# A nanobody against a carboxymuconolactone decarboxylase-like protein

The target is a carboxymuconolactone decarboxylase-like domain-containing protein from Pseudomonadota: MEHNERMKRGFEVLKKMGRQDTMLNQKVLYPDVYDLSVGFLFGEIWTRPHLTLRERELITLAANIATARPNGTHSHYRSAKHIGITKEEIMEVIIHVGMYAGWPALAHAVLQYTEVLEEDAAKERSKKKTTRGSRKTK

The starting binder is a nanobody: EVQLVESGGGLVQAGGSLRLSCAASGSSVRIKVVGWYRQAPGKQRVVVASIISGDITGYSNSVKGRFTISRDNAKNTVYLQMNSLKPEDTAVYYCWLYTRRDTNYWGQGTQVTVSS

Predicted structure:
Amino acid sequence: MEHNERMKRGFEVLKKMGRQDTMLNQKVLYPDVYDLSVGFLFGEIWTRPHLTLRERELITLAANIATARPNGTHSHYRSAKHIGITKEEIMEVIIHVGMYAGWPALAHAVLQYTEVLEEDAAKERSKKKTTRGSRKTK
Amino acid sequence: EVQLVESGGGLVQAGGSLRLSCAASGSSVRIKVVGWYRQAPGKQRVVVASIISGDITGYSNSVKGRFTISRDNAKNTVYLQMNSLKPEDTAVYYCWLYTRRDTNYWGQGTQVTVSS
Repeated sequence: MEHNERMKRGFEVLKKMGRQDTMLNQKVLYPDVYDLSVGFLFGEIWTRPHLTLRERELITLAANIATARPNGTHSHYRSAKHIGITKEEIMEVIIHVGMYAGWPALAHAVLQYTEVLEEDAAKERSKKKTTRGSRKTK
Repeated sequence: EVQLVESGGGLVQAGGSLRLSCAASGSSVRIKVVGWYRQAPGKQRVVVASIISGDITGYSNSVKGRFTISRDNAKNTVYLQMNSLKPEDTAVYYCWLYTRRDTNYWGQGTQVTVSS
């Protein structure tokens, strides 16, 4: 697959996941990681047949939960929401994976997901305050 | 919650210099990356420069050698020194902060206009 074509496909997947802006910072800091992430991972692997974008996101969450990853899972909880995976469905993944990966992995996943929910709720409250609470300055 | 406020934009002639500042305020968060993006009229927002801990920096090819990103941790402020400005640098410049928990914060933007 041509480099430009796979980069375009990867960027479209990231756009559907709401992650297009975060991946761009890697371009200037870690260009090889950027090319592999956008082009190979999202452009080639995530666009393979037989599994949908939704199914691949659920599998990615399951892998991160099962291995209790300290980093990288928060973004996938947010992209899952962006592509329409519900809170109830995410909790079912956490519960189901926990039965096979062990209670500490379940507890870790609940903590990380709670952090996402709290941070996203805080951002929504700030948006509402901004539209109502503007002040005149002298 | 984190608020980012940019300053230092304006009108400058080609070849000139500007220094942008971005002050961070509000709740304390663990920062992964801080940077500057820009958006020219009718174009998508693109990364200009980024900085992480340990003074690791990165620049787009279009600004490398002309722009310098730096930060003052005591003041919670990030700077973009822009030298040898060109008309194609005309854009709204946005400060951007990315946290360890993958949360994005954006400033309101500051206009930079470079006249020929």

Residues are numbered sequentially along each chain, without an antibody numbering scheme. On one side of the site, the nanobody's framework and CDR2 meet the target's helical stretch from D21 to L29 and the adjoining Y30. On the other, CDR3 reaches target H74, S75, R78, E115, E119 and K123.

Nothing here was measured in a lab: every structure is modelled, and every effect is judged by computation. Each design is made from and compared with the incumbent, the best so far.

## CDR2 and the tip of CDR3

G58M with Y59W is strongly disfavored by the calculation. These CDR2 positions originally just brush target V28, with G58 also near L29, and the variant has no reliable pose. Glycine fits tight spaces and unusual backbone angles, so replacing it may matter more than its slight contacts suggest.

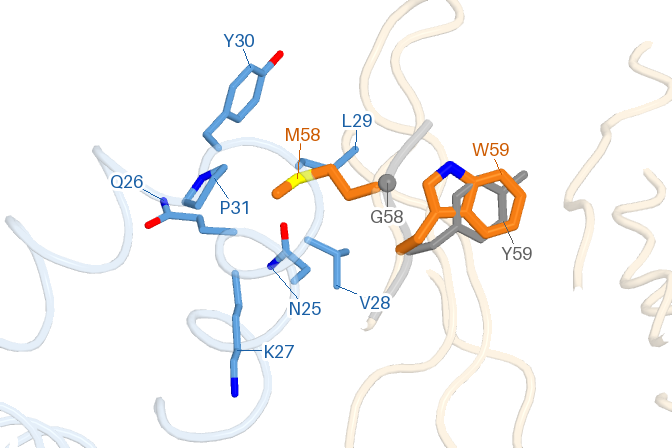
G58M and Y59W laid onto the earlier pose near target V28 and L29, with old side chains gray, new ones orange and target residues blue. These views use one predicted model apiece and draw its polar contacts as dashes; the text follows the consensus of the predictions, so the two can differ.

Combining T57I, G58V and R101F is predicted to destabilize the complex severely. Binder T57 only grazes target L29, but R101 in CDR3 packs against target H74 and forms salt bridges with E115 and E119, which phenylalanine cannot do. No dependable pose emerges to separate that loss from the CDR2 edits.

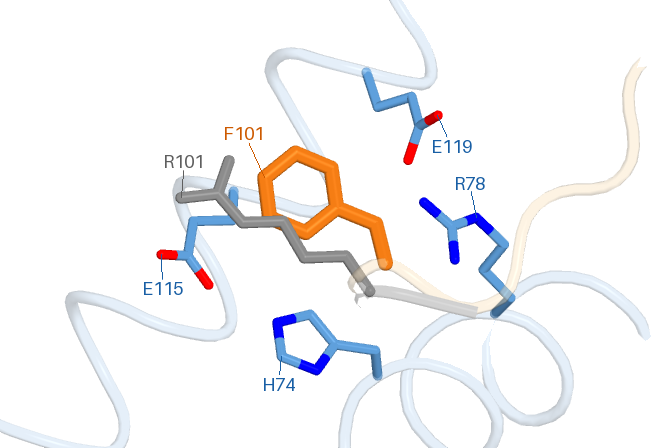
R101F near target H74, R78, E115 and E119.

I56R is predicted to be harmless, with no real gain. Like isoleucine, arginine only skims target L29 and Y30, so this CDR2 position seems to have room for a long, charged side chain.

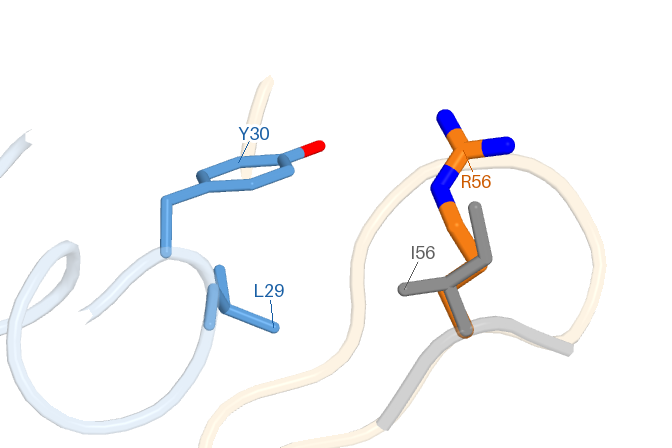
I56R beside target L29 and Y30.

## CDR3 and CDR1

With R101L and N104W, predicted affinity decreases. Leucine keeps the packing and the backbone hydrogen bond to target R78 but gives up the salt bridges. Tryptophan adds packing on target D21 and T22, while binder V47 loses target L24. A hydrocarbon beside the glutamates may be a poor trade, though the bulky tryptophan could also be responsible.

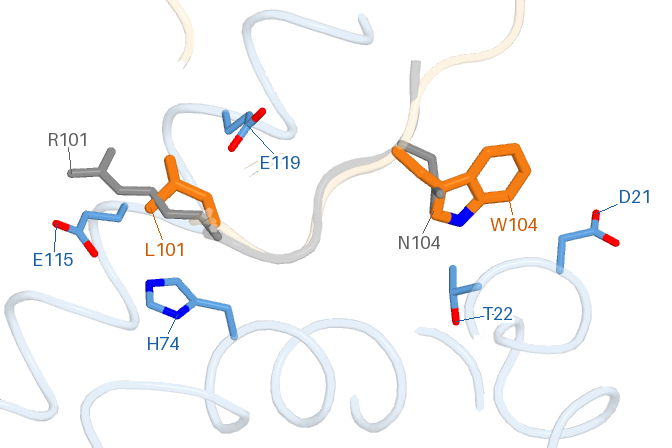
R101L and N104W with target D21, T22, H74, E115 and E119.

V33E, in CDR1, is predicted to be harmful. Valine lies lightly against target N25 and L29, whereas glutamate packs on both and hydrogen-bonds to N25. Elsewhere, binder Y37 loses its bond to the target D21 backbone, V47 leaves target L24, and R101 loses its salt bridge to target E119. The local gain appears to unsettle the wider interface.

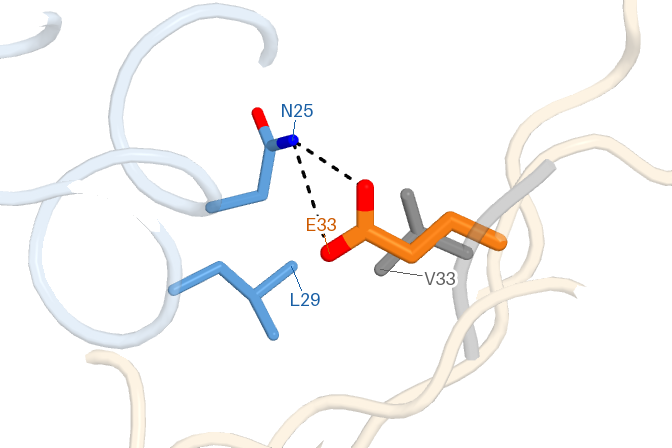
V33E beside target N25 and L29.

## The CDR2 strand and the CDR3 loop

The calculation heavily disfavors G58R with D102Q. In the incumbent, binder D102 rests on target H74 and S75 and hydrogen-bonds to the S75 backbone. Glutamine is longer and uncharged, but without a credible pose its effect cannot be distinguished from replacing the glycine.

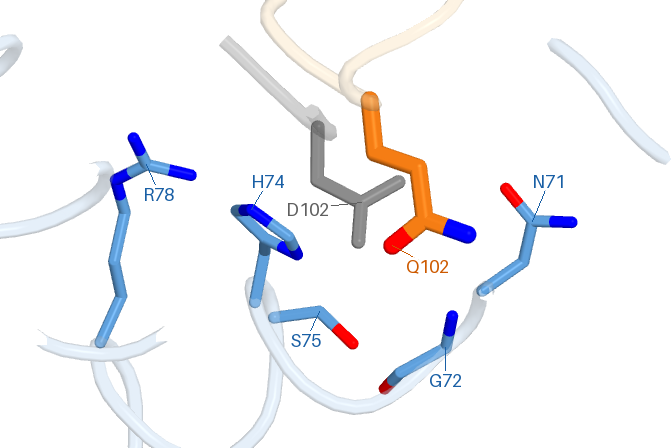
D102Q near target H74, S75 and R78.

G58S, R101L and D102I together are predicted to be very damaging. The CDR3 edits remove side chains that made polar contacts with target E115, E119 and S75, and the model finds no convincing placement. Serine is small, but this combination cannot show whether position 58 would accept it alone.

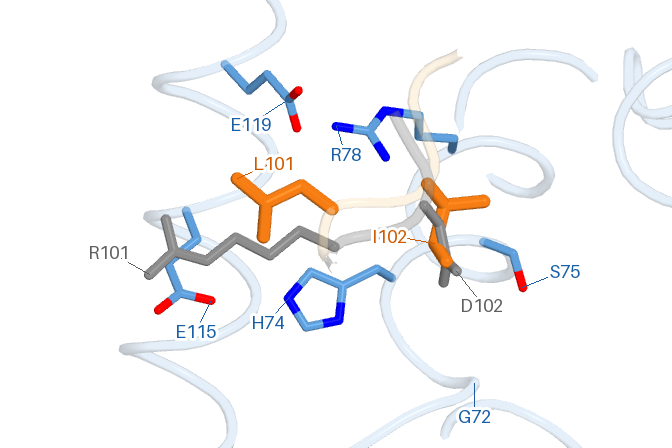
R101L and D102I near target H74, S75, E115 and E119.

Predicted affinity falls sharply with I56L, T57R and G58R. The original residues only graze target V28 to Y30, yet the pose becomes uncertain with CDR3 unedited. Crowding or a distorted CDR2 backbone could explain this, and replacing G58 is common to every such collapse so far.

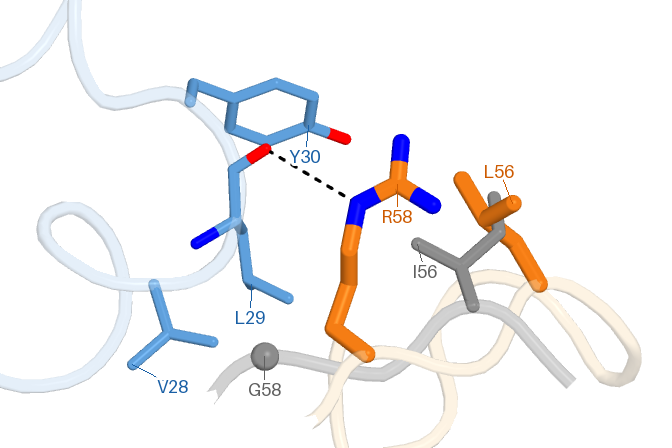
G58R and I56L near target V28, L29 and Y30.

The pair I52T and R101H is favored by the calculation and becomes the incumbent. Threonine packs on target L29, which isoleucine only brushed, and binder V33 joins it there. Histidine retains the packing at 101 and hydrogen-bonds to target E119 in place of the salt bridges, so those appear dispensable here. Either edit could supply the gain.

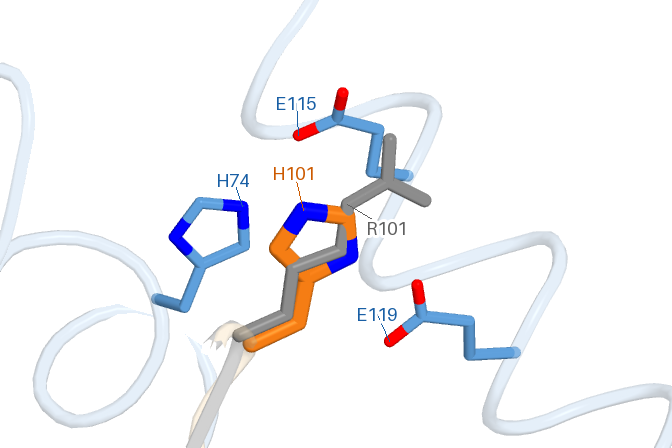
R101H among target H74, E115 and E119.

T103N is predicted to stabilize the complex and is carried forward too. Threonine hydrogen-bonds to target R78 and E119; asparagine instead packs on R78 and bonds to D120 and K123. Its amide both donates and accepts hydrogen bonds, which plausibly suits this mix of charges.

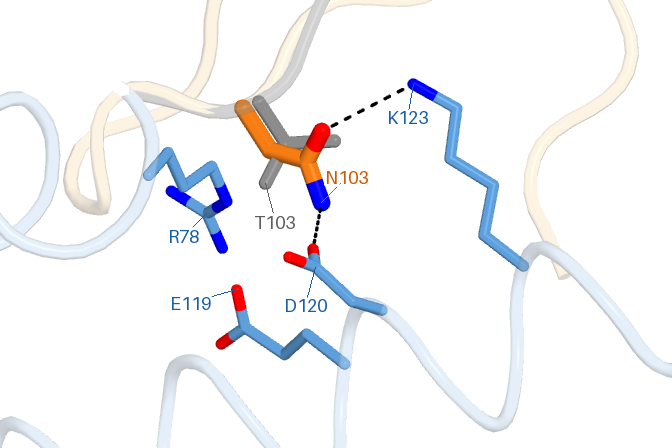
T103N among target R78, E119, D120 and K123.

Together, I56E, Y59R and D102G are predicted to be harmful. Glutamate gains packing and a hydrogen bond on target Y30, and arginine remains marginal to V28. Glycine gives up the aspartate's packing on target H74 and S75 and its bond to the S75 backbone. That may outweigh the gain, though the edit at 59 could contribute.

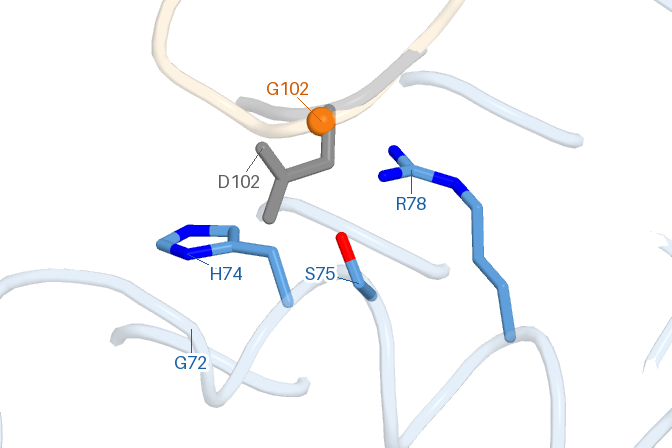
D102G near target H74, S75 and R78.

The calculation disfavors T57Q, N103I and N104G. Position 57 still only grazes target L29, and glycine at 104 preserves the backbone bond to target K123. Isoleucine packs on target R78 and K123 but loses the asparagine's hydrogen bonds, a likely cost. Binder Y37 also loses its bond to target D21.

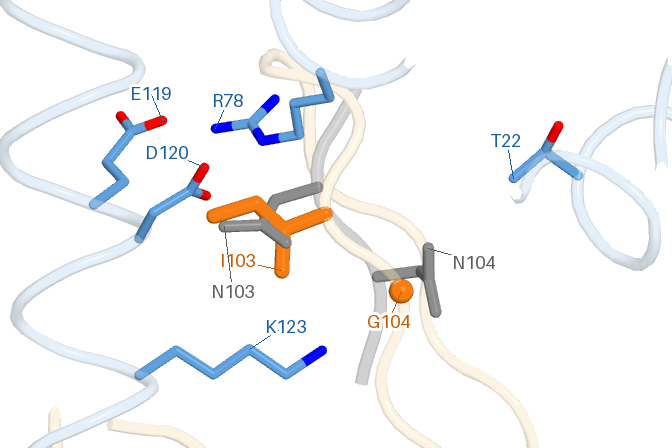
N103I and N104G with target T22, R78, E119, D120 and K123.

Y59G lowers predicted affinity. Both tyrosine and glycine have only fleeting contact with target V28, so local contacts do not explain it. Binder Y37 loses its packing on target L24 while new hydrogen bonds appear elsewhere, suggesting that the tyrosine at 59 helps position the nanobody indirectly.

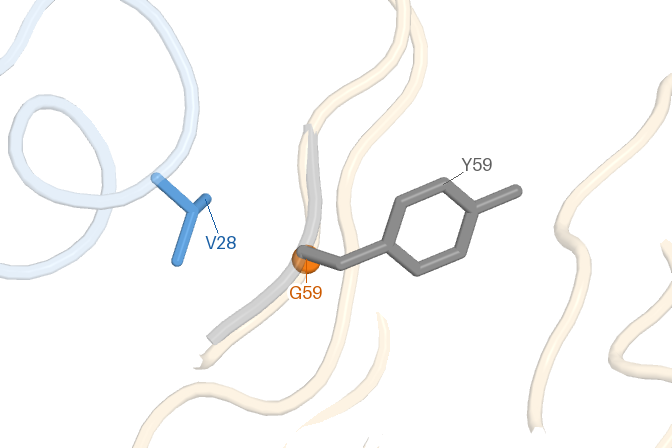
Y59G near target V28.

## The loops around target T22 and L29

I56R, Y98S and H101R are jointly predicted to be advantageous, giving a new incumbent. R56 now packs on target L29 and Y30 and hydrogen-bonds to the L29 backbone, while R101 restores the salt bridges to target E115 and E119. Serine at 98 gives up the tyrosine's packing on target T22, and binder Y37 gains contacts with target D21 and N25. Removing the ring might let the nanobody settle differently, since I56R alone was neutral earlier, but no edit is isolated here.

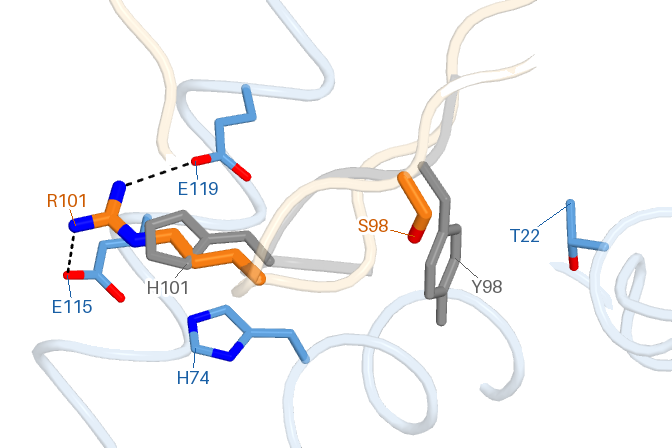
H101R and Y98S with target T22, H74, E115 and E119.

With V34M, R56I and N104L, predicted affinity drops steeply. Position 34 in CDR1 makes no lasting target contact either way, and isoleucine at 56 loses the arginine's hold on target L29 and Y30. Leucine at 104 adds packing on target D21, but binder Y37, V47 and W96 lose packing on target D21, L24 and T22, respectively. The fit along this helix seems to loosen.

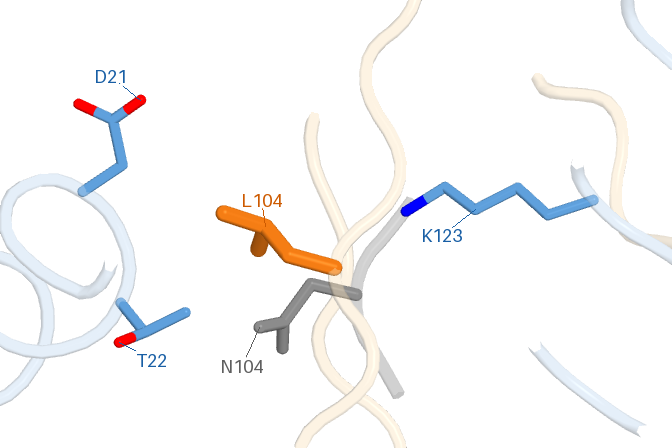
N104L near target D21, T22 and K123.

T57L is predicted to be tolerated, but leaves the incumbent in place. Threonine grazes target L29, and leucine adds only a glancing contact with V28, apparently too little for its hydrophobic surface to count.

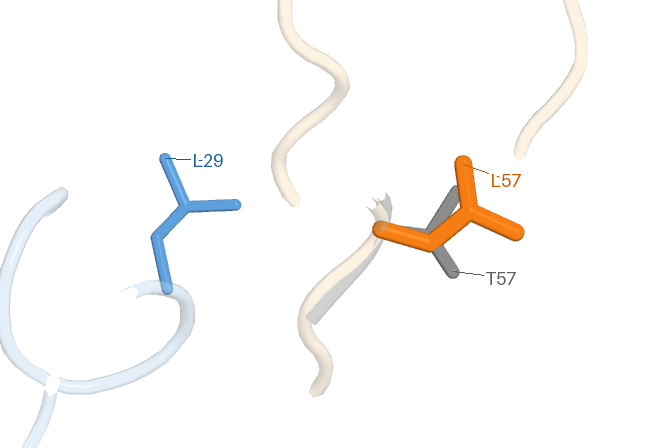
T57L near target L29.

The combination R101T, D102W and N104D is predicted to destabilize the complex. Threonine trades the salt bridges for a hydrogen bond to target E119, and tryptophan extends the packing at 102 to target T22 and H74. Aspartate at 104 hydrogen-bonds to T22, but binder R45 loses its salt bridge to target D21, and Y37 its packing there. Extra negative charge near D21 may contribute.

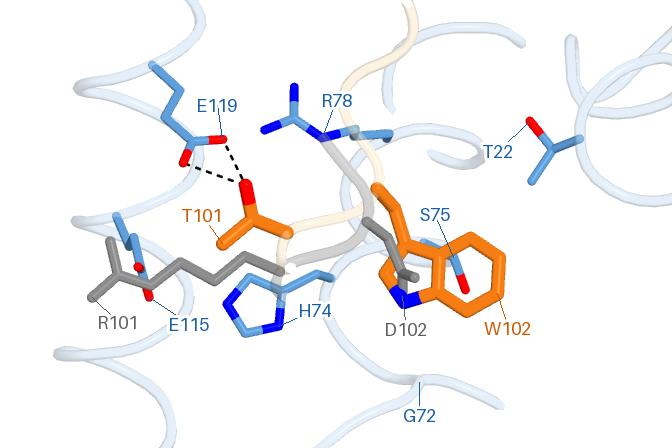
R101T and D102W with target T22, H74, S75, R78, E115 and E119.

R56M, G58R and Y105E are strongly disfavored by the calculation, and no trustworthy pose remains. Methionine lacks the arginine's hydrogen-bonding group for target L29, glutamate removes a CDR3 ring that rested on target K123, and G58 is again replaced.

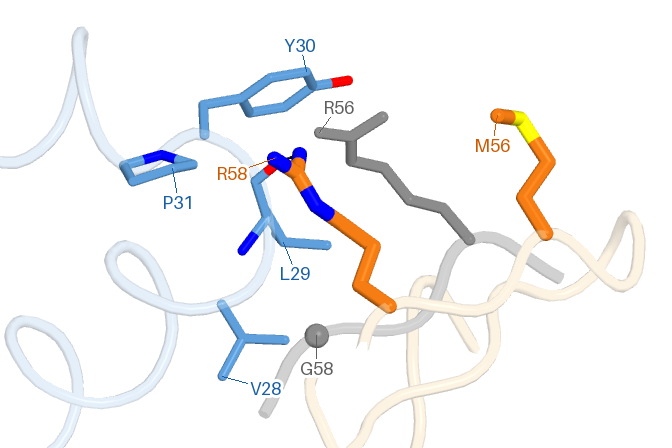
G58R and R56M near target V28, L29, Y30 and P31.

## What the target wants

The best design overall carries I52T, I56R, Y98S and T103N, with position 101 back to arginine. The calculation favors it greatly over the start and models its interface confidently.

Its sequence is: EVQLVESGGGLVQAGGSLRLSCAASGSSVRIKVVGWYRQAPGKQRVVVASITSGDRTGYSNSVKGRFTISRDNAKNTVYLQMNSLKPEDTAVYYCWLSTRRDNNYWGQGTQVTVSS

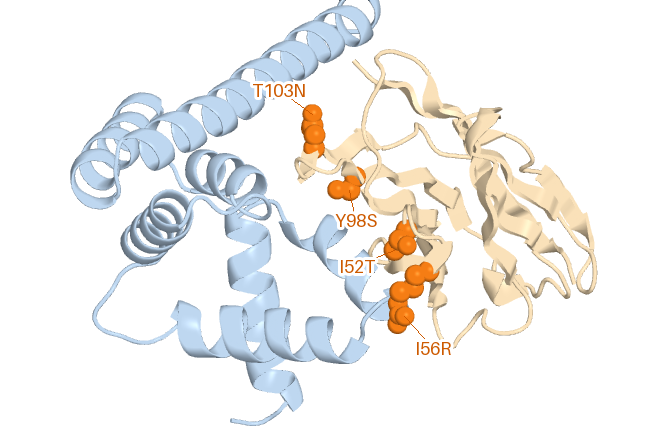
The whole final complex, with the target pale blue, the binder pale orange and side chains that differ from the start as orange spheres.

Along target D21 to Y30, the predictions favor keeping binder Y37, R45, V47, W96 and W106 seated, with aromatic and aliphatic packing and a positive charge for D21. Small S50 and T52 cover target L29, and R56 reaches its backbone. Serine at 98 fits the best design, though its own contribution is unknown.

Across the site, the predictions favor polar CDR3 residues: arginine or histidine at 101 facing the target's glutamates, aspartate at 102, and asparagine at 103 for target R78 and K123. Binder N104 and Y105 complete the contact with K123.

The predictions argue against glutamate at 33, glycine at 59 and, less directly, hydrophobic replacements at 101 to 104. Every design replacing G58 loses its pose, although none changes it alone. Position 57 tolerates leucine without benefit. An added contact is a poor guide by itself, because several disfavored designs gain one while losing framework contacts along the target's helix.